# An antibody Fv against a TGS domain-containing protein

The starting design is an antibody Fv whose VH and VL loops both rest on the target, a TGS domain-containing protein from Gammaproteobacteria. Nothing here is measured in a lab: every structure and outcome is a computed prediction.

Target sequence: LAHGSNPEEFLEHTKLELFSDQVYCFTPKGRLIALPRKAICIDFAYAVHTDIGNHCSRARINGVERPLVTELQNGDGVALA

Starting design: VH: QVHLEESGGGLVKPGGSLRLSCVASGFTSDEYFISWIRQAPGKGLEWLSYIFIEEGYASNADSMKGRFTISRDNARSSLYLQVHSLRVEDTAVYYCARIDYSGPHPSKYFSHWGQGTLVTVSS VL: QSALTQPPSASGTPGQRVTISCSGSSSNIGRNLVHWYQQLPGTAPKLLIYSNNKRPSGVPDRFSGSRSGTSASLAISGLRSEDEADYYCAAWDVSTGEAVFGTGTKVTVL

Backbone model:
Amino acid sequence: LAHGSNPEEFLEHTKLELFSDQVYCFTPKGRLIALPRKAICIDFAYAVHTDIGNHCSRARINGVERPLVTELQNGDGVALA
Amino acid sequence: QVHLEESGGGLVKPGGSLRLSCVASGFTSDEYFISWIRQAPGKGLEWLSYIFIEEGYASNADSMKGRFTISRDNARSSLYLQVHSLRVEDTAVYYCARIDYSGPHPSKYFSHWGQGTLVTVSS
Amino acid sequence: QSALTQPPSASGTPGQRVTISCSGSSSNIGRNLVHWYQQLPGTAPKLLIYSNNKRPSGVPDRFSGSRSGTSASLAISGLRSEDEADYYCAAWDVSTGEAVFGTGTKVTVL
């Protein structure tokens, strides 16, 4: 699965249920992460793994470095450092 | 050891204002979300807001909009909840609590709580 | 703001097992983790169970939690007089981004 892929295309291929009241983001390896509304990069980091949340200091959203408190949008690809 | 201490409660007439304080110690408080939660007498718990102190990012319950403002001081040693236009319904014990995360789901929980400060709104 | 539904009370004799239910919706318990707080009389709440079934350090293993569907349950085995308290479930609601607490259950030790 491609990082940053169109969420509707991804869900169509995997037949996953898309809840319109959530935000869906991708890891660099293409893992789909479902997050609450108003979620920020810190929330994404912890959703991936507690250790990543505890130790990450930077985030890239769709290849652009952003603060960890940046609010995420549906379809965002998020890479953590 | 993690410690949170609220202050600023008291007796206030309807329409008045108060500023509640939360002082955190025993951890690097600007690296955590800190939340305000209240409990009316004989009632349950109600989440009000949280703030990530380092960045000043805050999120508030819809019920707080227009009357409650969460903020921090520049030294990041204190967290404040400003309550305006107080009503009898705002009578409650107000707690501050540290938010911790746990996986594998994006999950937040209130790991440590202060002892609370009582606000009484009465004529 | 919706509350998670709990029975208002539960009781048992020392040594018995007591369970407390917590009912929510697809936007909170159905899609997020459940946490439990104990509030002894006259004190602040204290974390009891987090992430459905995990105990923080210092919480005895007679406290356990579970989640199924849109509901959760707290069990207290080997009930003791010091367990007399109010118990609250909680979860974040994914549709609002807000925390939601249960209505609370008073446990009485007979």

Numbering runs sequentially along each chain. Binder residues are labelled VH or VL.

VH Phe33 in CDR-H1 and VH Phe52, Glu55 and Tyr57 in CDR-H2 cover a hydrophobic patch formed by target Ile40, Ile42 and Val69. CDR-H3 lies along the target's helical stretch from Ile42 to Thr50, where VH Tyr101 and Lys108 both engage target Asp43. VL Arg31, Val94 and Ser95 meet the target loops around Asp21 and Pro36. Each trial mutates the best design so far, called the template.

## CDR-H3 beside target Thr50

Trial 1 is VH Gly103→Arg, at a glycine whose backbone hydrogen-bonds to target Thr50. Following this mutation, predicted binding is reduced, and the template stays. The variant cannot be placed reliably on the target. A backbone bond needs no particular side chain, so the trouble may lie in accommodating the long, positive arginine.

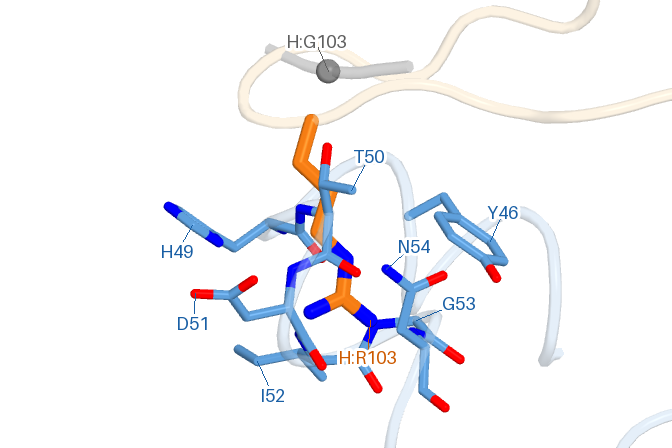
VH Gly103→Arg on the template's pose, with the old residue gray, the new one orange, and target residues, including His49, Thr50 and Asp51, blue. Only one of the repeated predictions is pictured each time, with dashes for its possible hydrogen bonds; the text follows the consensus of the predictions, so the two can differ.

Trial 2, VH Ser102→Ala, removes the hydroxyl from a serine that only grazes target Thr50. It is expected to improve binding, and the variant becomes the template. The alanine makes no lasting contact with the target, so contacts do not explain the gain. An effect on the loop's shape is one possibility.

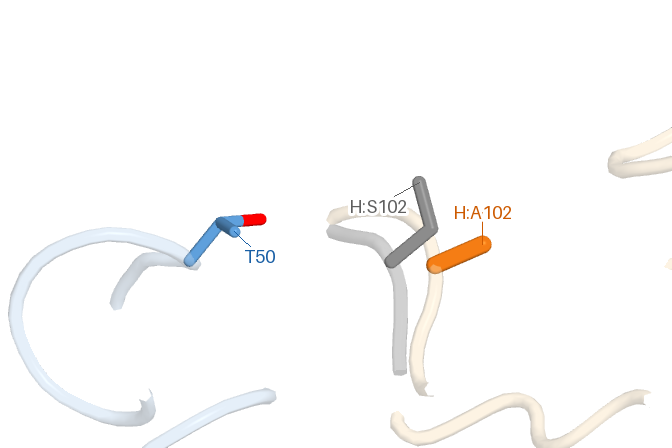
VH Ser102→Ala beside target Thr50.

## The VH tyrosines on the hydrophobic patch and helix

Trial 3 is VH Tyr57→Gln, replacing a ring that lies against target Ile40 and Val69. Applied to the template, it yields a far looser binder in the prediction and is dropped. No dependable pose emerges. Glutamine probably cannot replace the broad aromatic face that covers these aliphatic side chains.

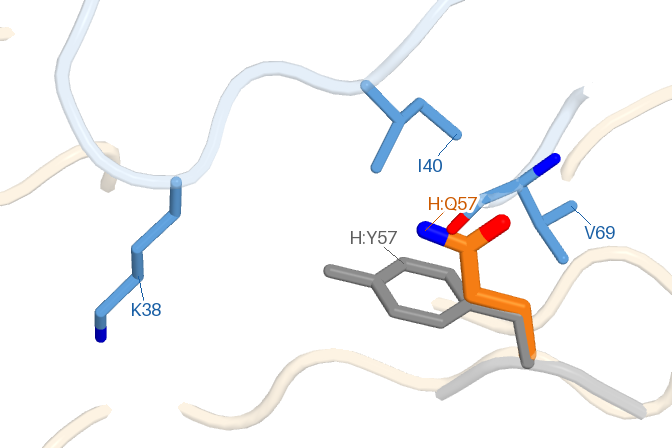
VH Tyr57→Gln on the template's pose, with target Lys38, Ile40 and Val69.

Trial 4 is VH Tyr101→Asp. The tyrosine rests on target Ile42, Asp43 and Tyr46 and hydrogen-bonds to that aspartate. The computed result is much weaker binding, with no trustworthy placement. The mutation likely costs twice, removing the ring's packing and bringing a negative charge close to target Asp43.

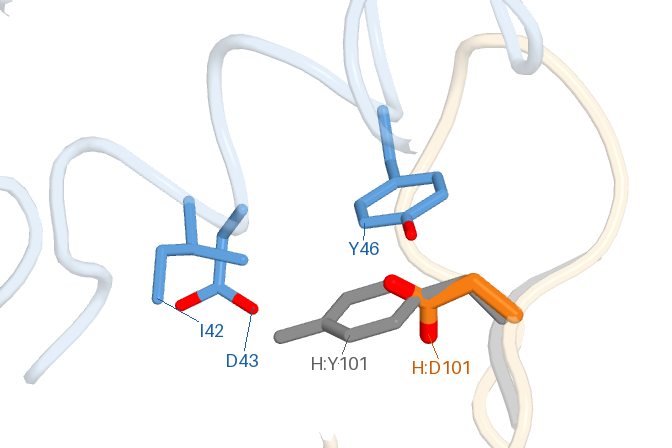
VH Tyr101→Asp on the template's pose, with target Ile42, Asp43 and Tyr46.

## CDR-L3 and neighbouring CDR-H2

Trial 5, VL Ser95→Pro, changes a residue that sits against target Asp21. For this variant, modelled binding probably deteriorates sharply, and its position on the target is uncertain. Proline restricts the backbone and lacks an amide hydrogen. It could distort the loop where adjacent VL Val94 makes a backbone-to-backbone hydrogen bond with target Arg37.

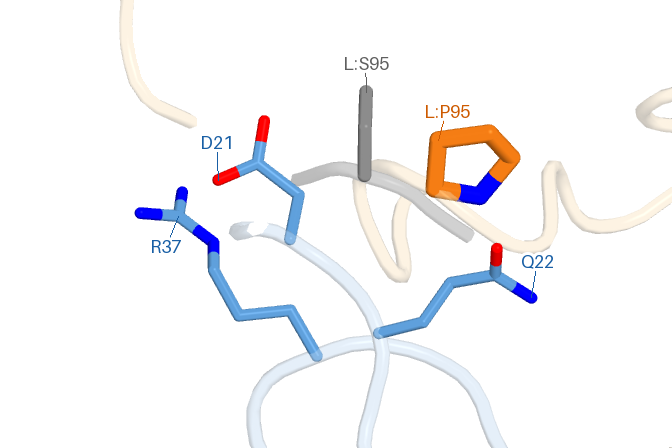
VL Ser95→Pro with target Asp21, Gln22 and Arg37.

Trial 6 is VL Glu98→Gly, at a glutamate in marginal contact with target Lys38. Predicted binding deteriorates greatly, and no reliable pose is found. So light a contact hardly accounts for the loss. The glutamate may attract the lysine at a distance, or glycine may make CDR-L3 too flexible.

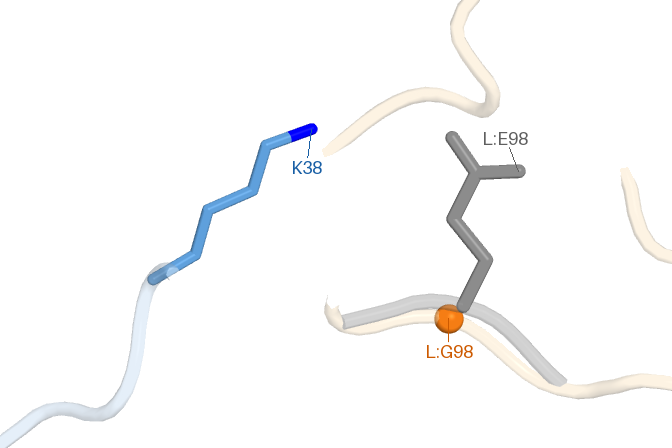
VL Glu98→Gly beside target Lys38.

Trial 7, VH Tyr57→Ser, returns to the ring over target Ile40 and Val69. Following this mutation, computed binding is greatly reduced, with no well-defined placement. Serine retains a hydroxyl but has little reach or nonpolar surface. Together with the glutamine result, this suggests that the ring is what matters.

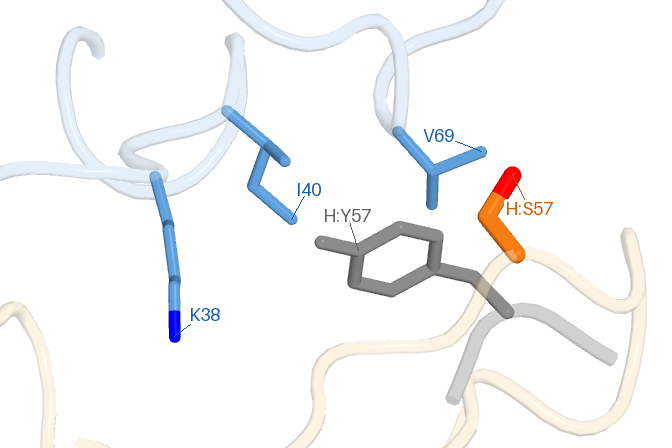
VH Tyr57→Ser with target Lys38, Ile40 and Val69.

## VL around target Asp21

Trial 8 is VL Ser95→Arg, at the serine that touches target Asp21. It is expected to weaken binding. The arginine keeps that contact and even adds a salt bridge to the aspartate, so the contacts alone do not explain the loss. An exposed ion pair may not repay the cost of desolvating and ordering a long side chain where a small one fits.

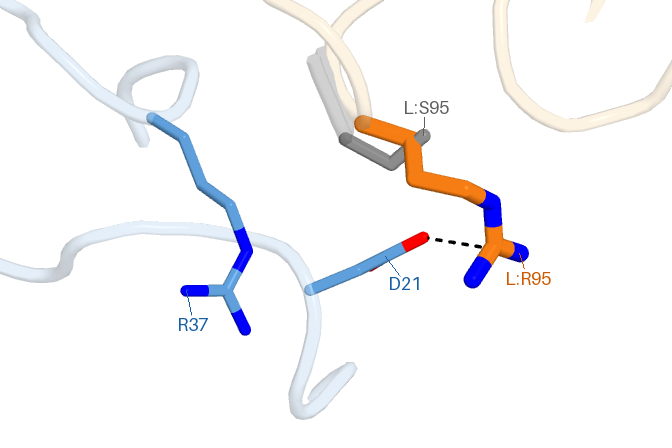
VL Ser95→Arg with target Asp21 and Arg37.

Trial 9 is VL Arg31→Gln. This CDR-L1 arginine lies against target Phe19 and Gln22, hydrogen-bonds to the latter and forms a salt bridge with target Asp21. The mutation yields a much looser predicted binder, without a dependable pose. Glutamine is shorter and neutral, so it forfeits the ion pair and probably some packing too.

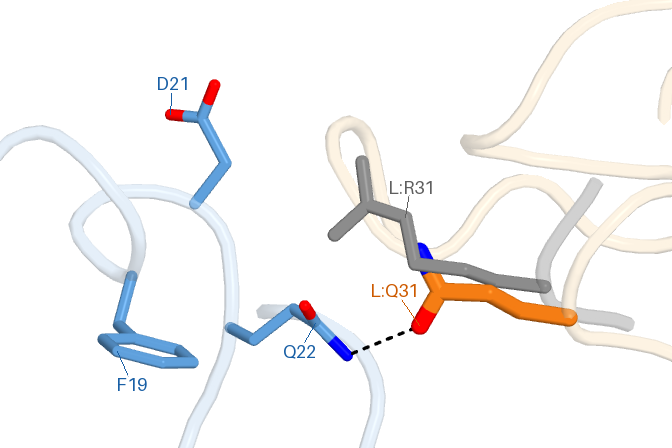
VL Arg31→Gln with target Phe19, Asp21 and Gln22.

Trial 10, VL Ser27→His, enlarges a residue that just brushes target Asp21. By prediction, it may render the binder less potent at binding than the template. The histidine rests on that aspartate and hydrogen-bonds to it, but VL Arg31 loses its contact with target Phe19. The new bond seems to come at the expense of a more useful interaction.

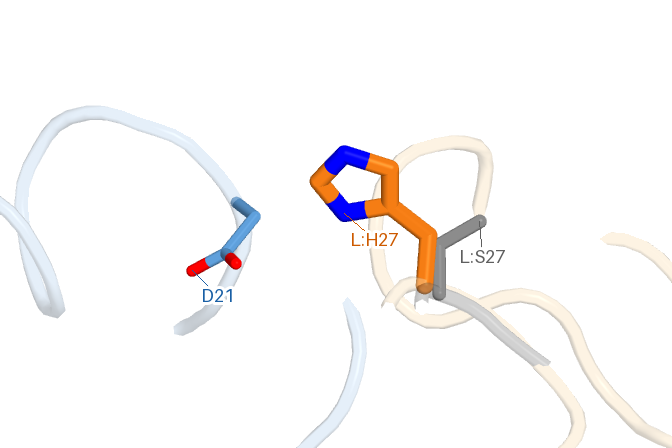
VL Ser27→His beside target Asp21.

## The CDR3 loops along target Leu35 to Thr50

Trial 11, VH Tyr101→Gly, removes the side chain that spans target Ile42, Asp43 and Tyr46. For this variant, modelled binding probably deteriorates severely, and the pose is unresolved. Glycine adds no charge, so losing the tyrosine's packing and hydrogen bond appears sufficient for a large loss, even without the repulsion proposed for aspartate.

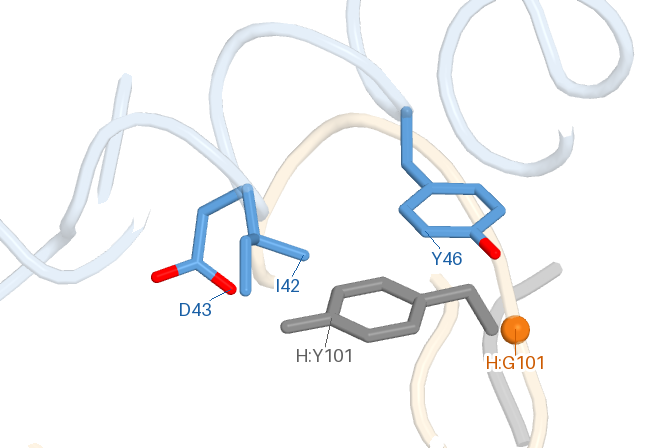
VH Tyr101→Gly on the template's pose, with target Ile42, Asp43 and Tyr46.

Trial 12 is VL Gly97→Tyr, at a glycine that lightly touches target Pro36 and Arg37. Computed binding is far weaker, and the variant has no reliable placement. There may be no room for a ring so near the target loop, or CDR-L3 may need a backbone bend that glycine adopts most easily.

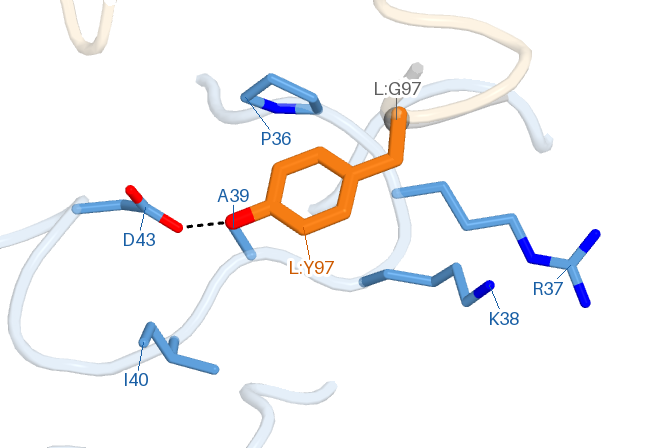
VL Gly97→Tyr with target Pro36 through Ile40 and Asp43.

Trial 13 is VH Pro106→Ser. In the template, which still carries only VH Ser102→Ala, the proline nestles against target Leu35, Pro36 and Ala47. Following the mutation, predicted binding is essentially unaltered, and the proline stays. The serine instead hydrogen-bonds to the backbone of target Asp43, which may offset the lost nonpolar contact.

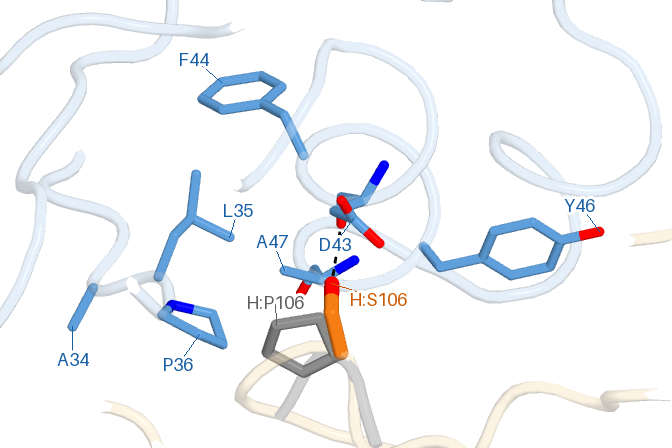
VH Pro106→Ser with target Leu35, Pro36, Asp43 and Ala47.

Trial 14, VH Pro104→Val, replaces a proline that skims target Tyr46 and Ala47. It is expected to leave binding about as is, and it is not kept. The valine only grazes target Ala47, while VH Pro106 loses its contact with target Leu35. Neither change appears to matter much.

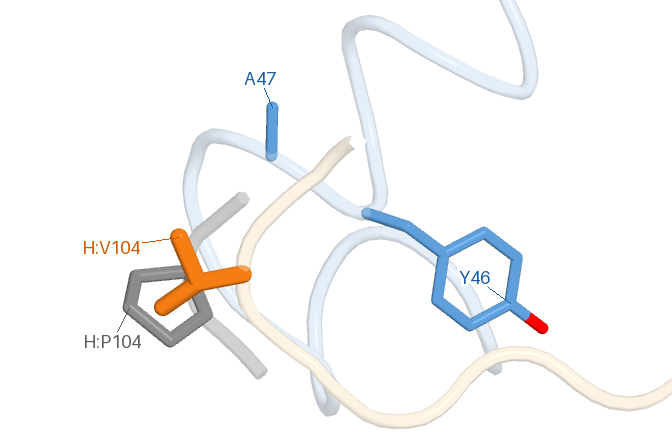
VH Pro104→Val with target Tyr46 and Ala47.

Trial 15 is VH Pro104→Met, at the same proline on the edge of target Tyr46 and Ala47. It yields a tighter predicted binder, which becomes the template. The methionine has no persistent contact with the target, leaving the gain unexplained. Since valine makes little difference, removing proline is apparently not enough. A flexible, unbranched side chain may suit the loop better.

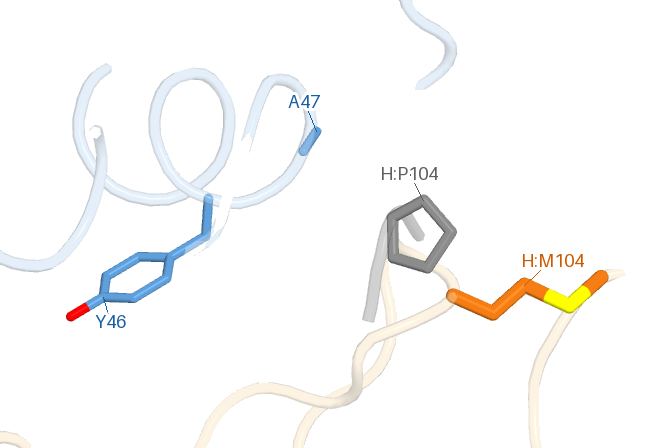
VH Pro104→Met with target Tyr46 and Ala47.

Trial 16 is VH Gly103→Glu. In the current template, this glycine no longer holds a stable contact with the target. The computed result is much tighter binding, and the mutation is carried forward. The glutamate itself only brushes target Thr50, but VH Met104 gains a backbone hydrogen bond to that threonine, and VH His105 gains a backbone-to-backbone bond with target Tyr46.

The likely benefit is a loop that sits better against the helix. The earlier loss with arginine suggests that not every long side chain will do, although that trial has different neighbours at VH positions 102 and 104.

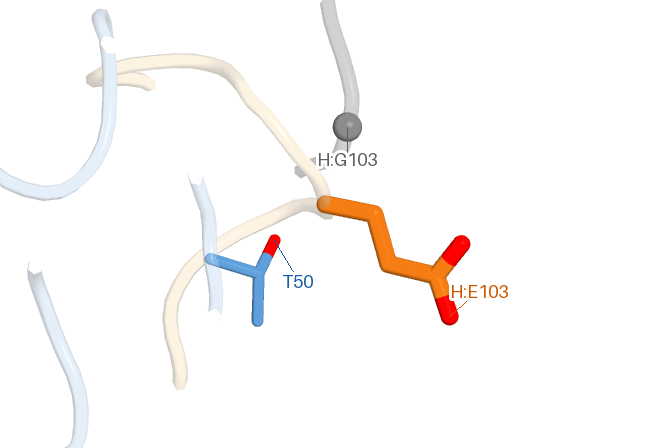
VH Gly103→Glu beside target Thr50.

Trial 17 is VH Met104→Leu. The methionine now leans on target His49, in addition to its backbone bond with target Thr50. The prediction is that this mutation may make binding less potent, so the methionine stays. Leucine preserves both interactions, so the contacts offer no explanation. Its branched shape may fit less comfortably than methionine's pliable chain.

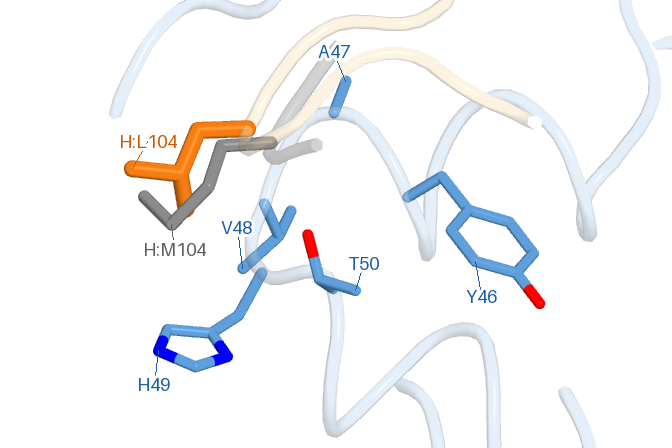
VH Met104→Leu with target Tyr46 through Thr50.

## CDR-H2 at target Val69

Trial 18, VH Glu55→Asp, shortens a side chain that lies against target Val69. For this variant, computed binding probably deteriorates greatly, and the template is unchanged. No dependable pose is obtained. Because the charge is conserved, reach is the likely issue: aspartate offers less nonpolar chain to the valine and holds its carboxylate closer to the backbone.

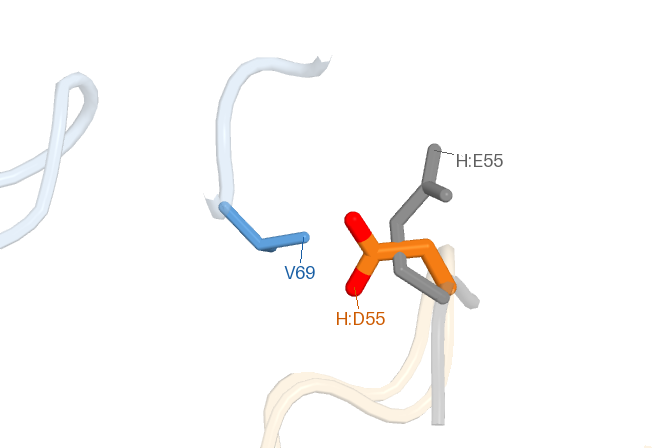
VH Glu55→Asp on the template's pose, beside target Val69.

## The interface as a whole

The best design is the one from trial 16, carrying VH Ser102→Ala + Gly103→Glu + Pro104→Met, with VL unchanged. It is predicted to bind far better than the starting design. Its interface is modelled with confidence and also includes a salt bridge from framework residue VH Asp62 to target Lys38.

Final design: VH: QVHLEESGGGLVKPGGSLRLSCVASGFTSDEYFISWIRQAPGKGLEWLSYIFIEEGYASNADSMKGRFTISRDNARSSLYLQVHSLRVEDTAVYYCARIDYAEMHPSKYFSHWGQGTLVTVSS VL: QSALTQPPSASGTPGQRVTISCSGSSSNIGRNLVHWYQQLPGTAPKLLIYSNNKRPSGVPDRFSGSRSGTSASLAISGLRSEDEADYYCAAWDVSTGEAVFGTGTKVTVL

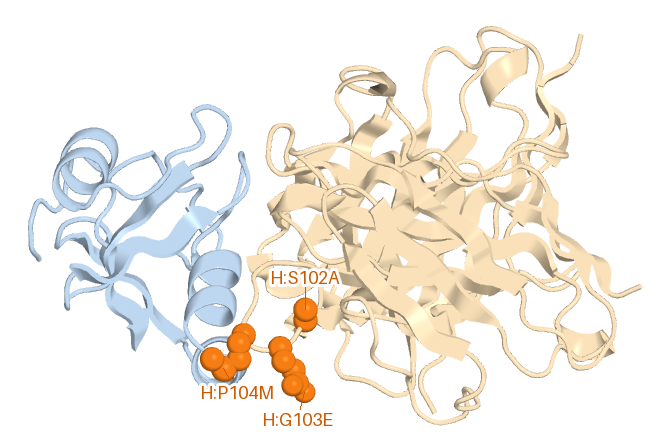
The final complex, with the target pale blue, the binder pale orange and the side chains that differ from the start as orange spheres.

For this target, the predictions favor aromatic cover of the hydrophobic patch and helix, with VH Tyr57 on target Ile40 and Val69 and VH Tyr101 on target Ile42, Asp43 and Tyr46. They also favor glutamate's length at VH 55 and arginine at VL 31, which combines packing with a salt bridge to target Asp21. VH Phe33, Phe52 and Lys108 and VL Val94 make contacts in both the starting and final designs, but no trial tests them.

The room for predicted improvement lies in CDR-H3, where alanine at VH 102, glutamate at VH 103 and methionine at VH 104 go with a loop whose backbone bonds to the target helix. VH 106 accepts proline or serine. In VL, the predictions favor keeping the small residues Ser27, Ser95 and Gly97 along with the acidic Glu98, even where contact looks slight. They argue against trading either tyrosine for a small or polar residue, against arginine at VH 103 or leucine at VH 104, and against adding bulk near target Asp21 for the sake of another polar bond.